Student: A cysteine sits in a helix of this binding site, amid hydrophobic and charged side chains. What does a binder need to fit around it?

The target is the ribosomal processing cysteine protease Prp: MTEVTLSCGRNGAVKTCEANGHACSSRKGSDVVCAAVSALLKTAMLVLSHTENVAFDADVSARGKLAFRADMQENLGGPDKIEAESRLRCVADFIRSGVSSVSDEYPGYVLLRENTIG

The starting design is a 76-residue minibinder: QDENEELFRVLSRAAKPFARSAVRALRKARRRGASRSTYRLYKQQARELYREFRKLLRELADDDDDDEDEELFDEL

Backbone model:
């Protein structure tokens, strides 16, 4: 089973996301599920890595783990803060809807866990 | 191979739920009186993220130019 943990601030802005796909080794179709979740997260990471005013870190060093962390930079002015928060919310919405779609198509292959930080 | 085709199909199916979710969020925000600038900002960012995802899908498979889901953003 692929487990995805999506952690957001109270405003819905993504803070961290972690996917652990090591559990997909024995079931038919689990390779497709792992690849699909990985593609969704990599899309999010690509967008965040080019996003102004957001500090972005990715961790792809462990086998079966794909994770990232995103934080707004300090001292953002009003318009820049609104823009960064909106993008972080949009990324959270993207991951949530995408992972839920994969879960709906492959029942029992993906678990989405959501947390609120702060 | 068959695995690549299945992956493309799974990811392509995930694009519609995102587009629909974004449209629903925008319609709800409008009913609740969200500022015009906030509405337009999220709409643009959602559309950009959708386009980036579709770009990845095109790289995974041969040409498939079904863009009807993106037009949902134009109706707002």

Tutor: That is the target's Cys90, which faces the second of two binder helices at the interface. The structures here are predicted, and every verdict on binding is computed from them rather than measured. Each round mutates the parent sequence, meaning the best design so far.

Student: Does Q45L give the target a stronger partner than the starting design?

Tutor: No, a far weaker one is predicted. Gln45, on the binder's second helix, hydrogen-bonds to the target's Ser86 and to the backbone of Glu83 and Arg87. Leucine's side chain cannot make those bonds, which may explain the loss, but the variant cannot be placed reliably enough to read its contacts.

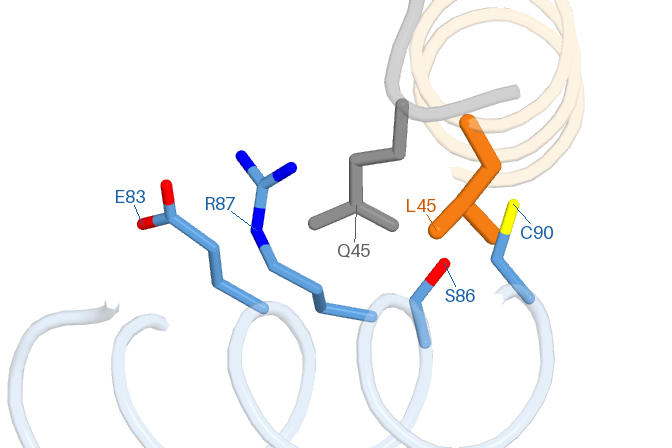
Q45L laid onto the earlier pose, with the old side chain gray, the new one orange, and target Glu83, Ser86, Arg87 and Cys90 blue. Each close-up shows one of several predicted models, with close polar atoms joined by dashes; the text goes by what most predictions agree on, which may be fewer bonds.

Student: With L49Y, would the binder hold on more firmly?

Tutor: No, far less firmly in the prediction. Leu49, on the second helix, rests in a hydrophobic patch formed by the target's Val47, Cys90, Val91 and Phe94. Tyrosine reaches the same residues, so its larger ring and polar hydroxyl probably just fit them poorly.

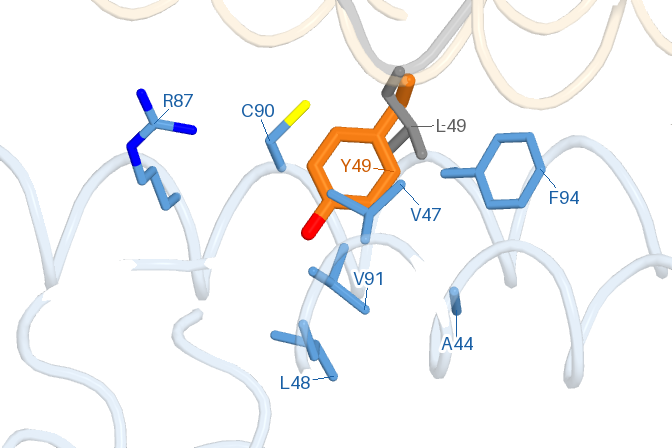
L49Y among target residues including Val47, Cys90, Val91 and Phe94.

Student: Would E6A help or hurt the interaction?

Tutor: Neither, really, as modelled. On the first helix, alanine keeps Glu6's contact with the target's Val32 but loses the hydrogen bond to Tyr106, which therefore seems dispensable. The mutation is not kept.

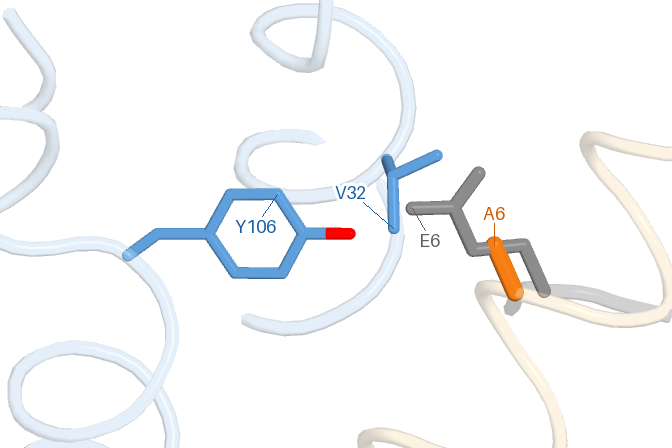
E6A beside target Val32 and Tyr106.

Student: Could Q44A boost binding?

Tutor: No, predicted binding stays level. Neither glutamine nor alanine makes lasting contact with the target from this spot on the second helix.

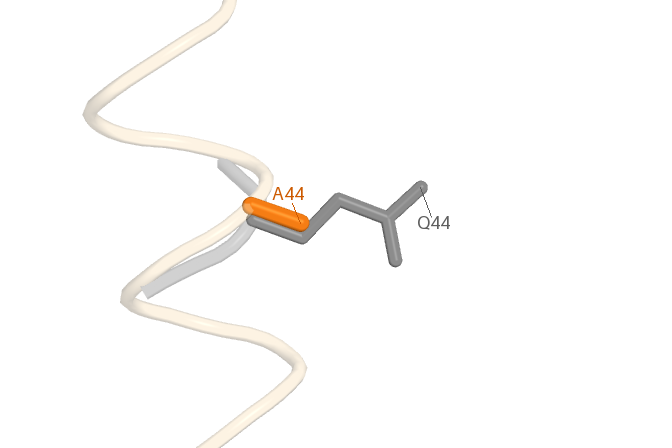
Q44A, with no target residue near enough to draw.

Student: Would Y39V with L41R hurt how the binder sticks?

Tutor: Yes, the pair is predicted to hurt. Both lie on the second helix, where position 39 has no consistent target contact before or after. Leu41 lies against the target's Ile82, Glu83 and Ser86, whereas arginine keeps only Glu83, forming a salt bridge. Lost packing could matter, but so could a change within the binder at position 39.

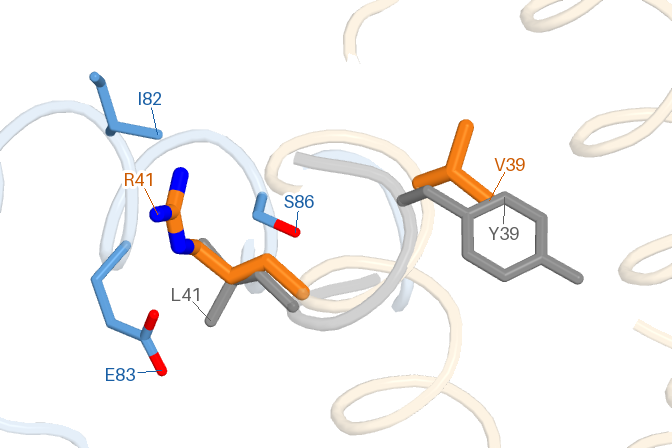
L41R and Y39V, with target Ile82, Glu83 and Ser86.

Student: Do A14P and Y42L together make a stronger partner?

Tutor: No, the prediction is a much weaker one, with no dependable pose. Ala14, on the first helix, grazes the target's Gly98 and Ser101. Tyr42, on the second, leans on the target's Cys90 and hydrogen-bonds to Asp93. Proline tends to disrupt helices and leucine lacks the hydroxyl, so either could be responsible.

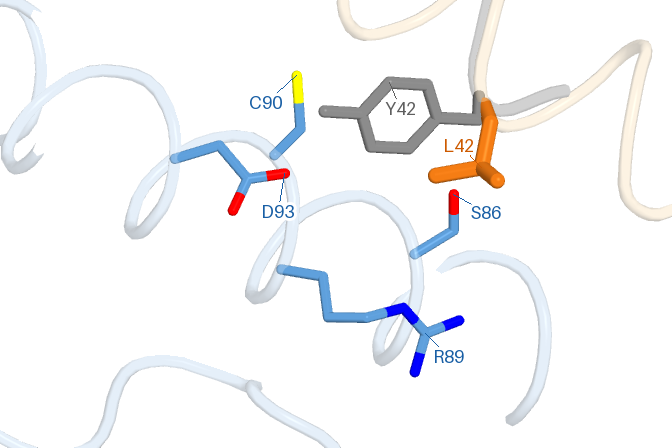
Y42L laid onto the earlier pose, near target Ser86, Arg89, Cys90 and Asp93.

Student: Would Q45M give a firmer hold?

Tutor: No, a far looser one is expected. Glutamine's hydrogen bonds vanish and the binder shifts, with methionine against the target's Val47, Val91 and Phe94. Binder Leu41 leaves target Ile82 and Ser86, and binder Glu48 loses its salt bridge to target Arg87. Reaching the hydrophobic patch apparently costs more than it returns.

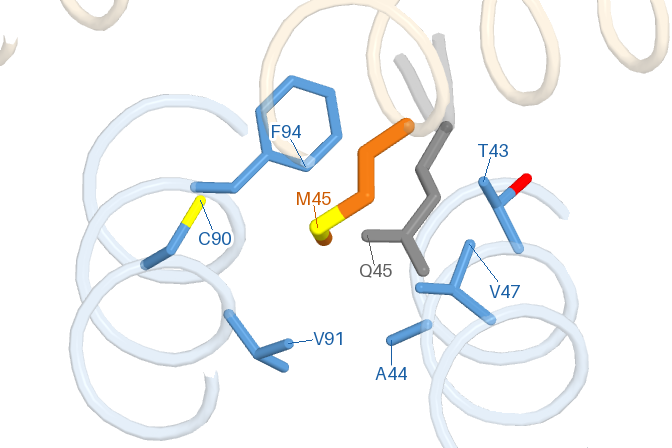
Q45M, with the old binder laid onto the new pose, near target Val47, Cys90, Val91 and Phe94.

Student: Does Q45S help or hurt?

Tutor: It is predicted to help, and this becomes the parent sequence. Serine also gives up glutamine's hydrogen bonds, but tucks against the target's Arg87 and Cys90. Elsewhere, binder Val10 gains target Val102 and binder Leu56 gains target Ala39, though both contacts also appear in variants that fare worse. So those hydrogen bonds are not essential, and a small polar side chain may simply fit better.

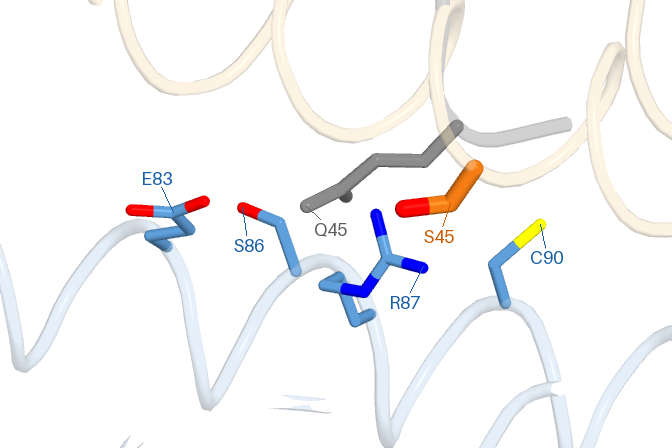
Q45S beside target Glu83, Ser86, Arg87 and Cys90.

Student: Could E6K plus S45G strengthen binding?

Tutor: No, computed binding falls sharply. Lys6 still touches the target's Val32 but loses Tyr106, and removing a negative charge near target Glu105 does not rescue the pair. Gly45 hardly reaches the target's Arg87 and Cys90, and glycine may loosen the helix. The two effects cannot be separated here.

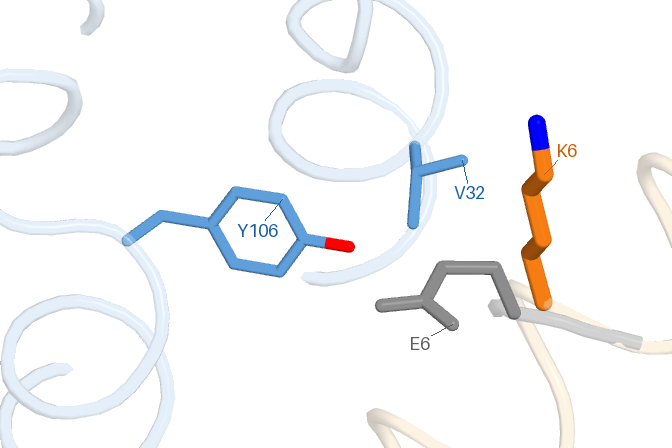
E6K beside target Val32 and Tyr106.

Student: Would A46G hurt the binder's grip?

Tutor: Yes, it's predicted to hurt badly. Both residues only brush the target's Cys90. Binder Val10 loses target Val102 while binder Tyr42 gains target Arg89, which hardly explains so large a drop. Glycine may destabilize the second helix where it crosses the cysteine.

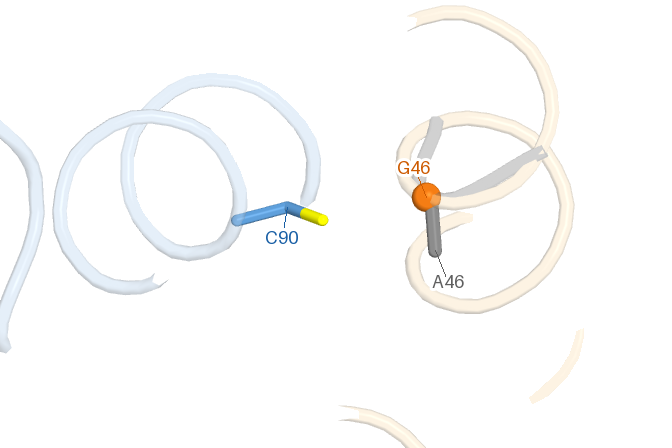
A46G next to target Cys90.

Student: Does E52A offer the target a stronger partner?

Tutor: No, an equivalent one by prediction, so the parent sequence stays. Glu52, on the second helix, rests on the target's Leu46, while alanine only skims Thr43, Leu46 and Val47. That packing seems to contribute little.

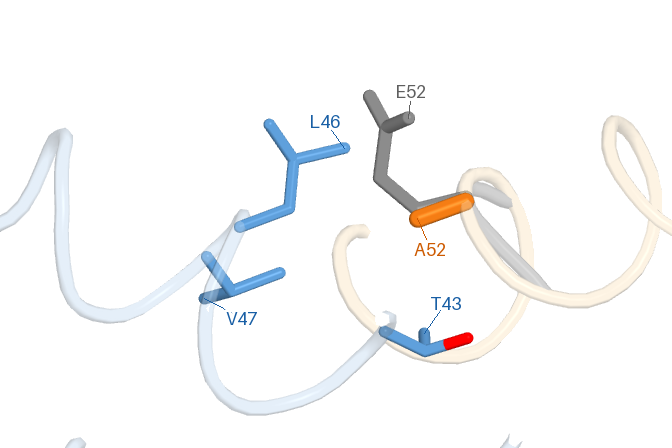
E52A near target Thr43, Leu46 and Val47.

Student: With L41S, would the binder hold the target more firmly?

Tutor: Yes, more firmly in the model, and L41S joins Q45S in the parent sequence. Leu41 touches the target's Ile82 and Glu83. Serine keeps Glu83, while binder Ser37 takes up Ile82 and binder Leu11 regains target Leu40. A small polar residue may settle more easily beside the glutamate. This also makes lost leucine packing a doubtful explanation for the round with L41R.

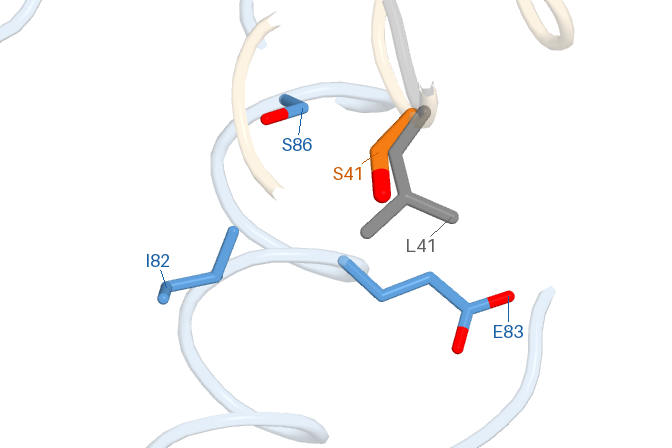
L41S beside target Ile82, Glu83 and Ser86.

Student: Would S45F help or hurt?

Tutor: Hurt, and heavily, the prediction says. Phenylalanine keeps the target's Arg87 and Cys90 and adds Val47, Thr51 and Val91. But on the first helix, binder Phe18 loses its packing and backbone hydrogen bond with target Ser97, and binder Arg13 stops lying against target Glu105. The ring may wedge the binder out of position.

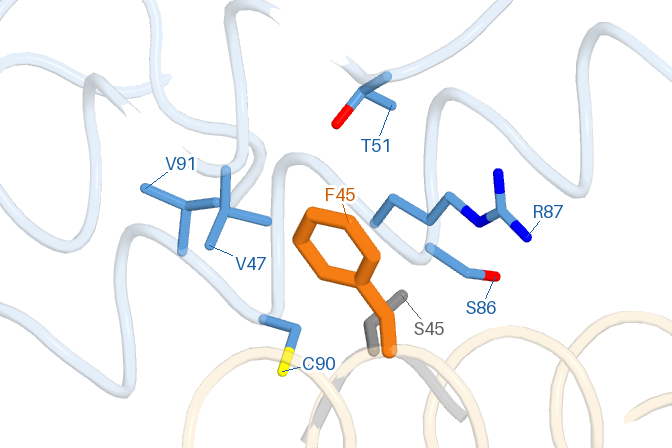
S45F among target Val47, Thr51, Arg87, Cys90 and Val91.

Student: Could A14M with L49H raise the affinity?

Tutor: No, it is expected to stay level, and neither is kept. Where Ala14 scarcely reaches the target, methionine contacts its Leu40, Gly98, Ser101 and Val102. His49 keeps leucine's partners. Binder Gln44 gains a hydrogen bond to target Arg87, but binder Val10, Leu11 and Phe18 all give up interactions. Gains and losses may cancel, though neither mutation is seen alone.

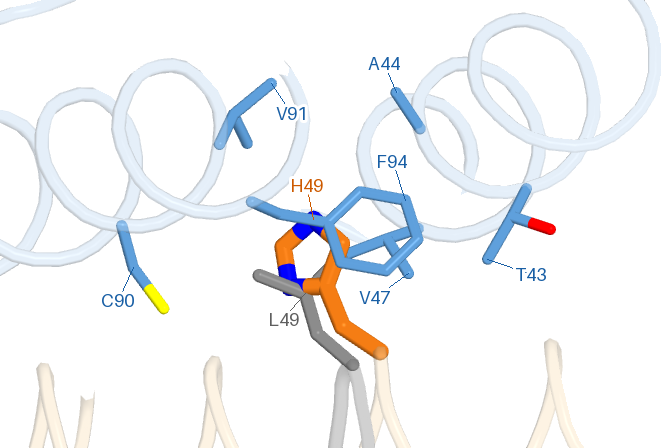
L49H among target residues including Val47, Cys90, Val91 and Phe94.

Student: Would E3F with E6A hurt how the binder sticks?

Tutor: No, the pair is actually predicted to help, and both enter the parent sequence. On the first helix, Glu3 sits near the target's Asp31, negative against negative. Phenylalanine removes that repulsion and lies across the target's Asp31, Val32 and Ala35. Ala6 again keeps Val32 and drops the bond to Tyr106. E6A alone is neutral in the starting design, which hints at Phe3, but the gain is shown only for the pair.

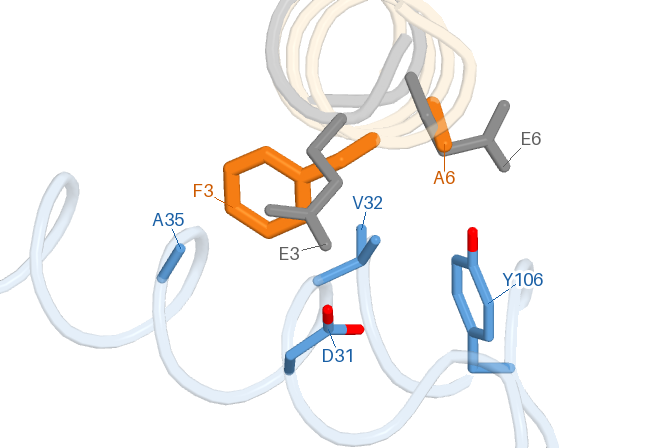
E3F and E6A with target Asp31, Val32, Ala35 and Tyr106.

Student: Does Y42W make a stronger partner than the parent sequence?

Tutor: No, a far weaker one, as computed. Tryptophan moves onto the target's Ser86 and Arg89, giving up tyrosine's contact with Cys90 and hydrogen bond to Asp93. Binder Phe18 picks up Cys90, and binder Ser45 bonds to target Arg87, without making up the loss. Tyrosine's shape and hydroxyl probably suit this spot.

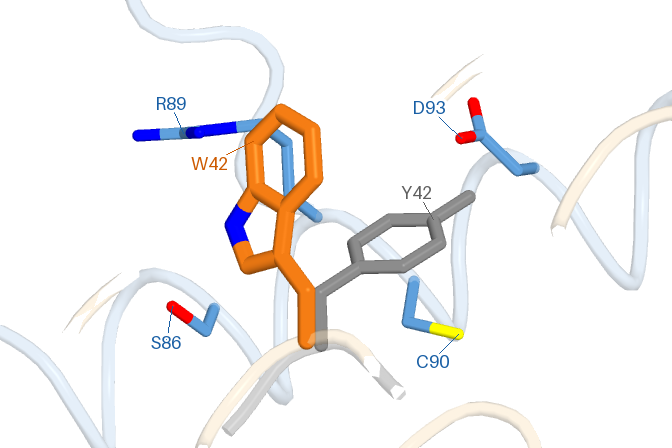
Y42W near target Ser86, Arg89, Cys90 and Asp93.

Student: Which design comes out best overall?

Tutor: The one carrying E3F, E6A, L41S and Q45S. It is predicted to bind far better than the start, with a confidently modelled interface.

Its sequence is: QDFNEALFRVLSRAAKPFARSAVRALRKARRRGASRSTYRSYKQSARELYREFRKLLRELADDDDDDEDEELFDEL

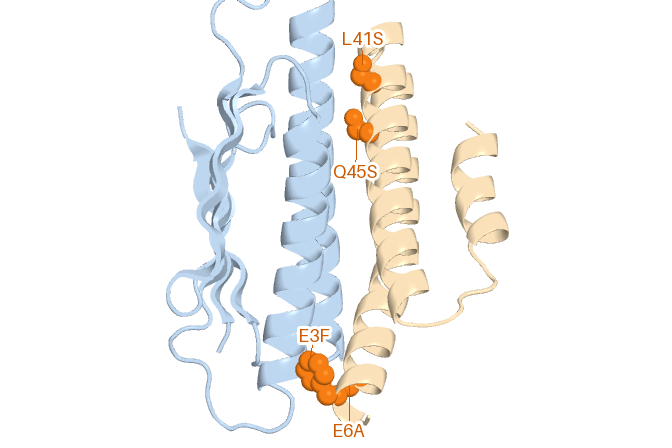
The final complex, with the target pale blue, the binder pale orange, and the side chains changed by E3F, E6A, L41S and Q45S as orange spheres.

Student: So what does this target want from a binder?

Tutor: The predictions favor a close fit around the target's Cys90. On the binder's second helix, that means Tyr42 reaching target Asp93, small polar serines at 41 and 45, alanine at 46, and Leu49 in the patch of Val47, Val91 and Phe94. Binder Glu48 pairs with target Arg87, and binder Phe53 covers target Leu40, Thr43 and Phe94, though neither is tested by mutation.

On the first helix, they favor Phe3 with Ala6 over two glutamates near the target's Asp31 and Val32. The binder's Leu7, Val10, Leu11 and Phe18 supply hydrophobic packing, and its Arg9 and Arg13 form salt bridges with target Glu105, all likewise untested.

Binder positions 44 and 52 tolerate alanine. The predictions disfavor large hydrophobic residues at 45, glycine at 46, tryptophan at 42 and tyrosine at 49, even when the new side chain touches more of the target.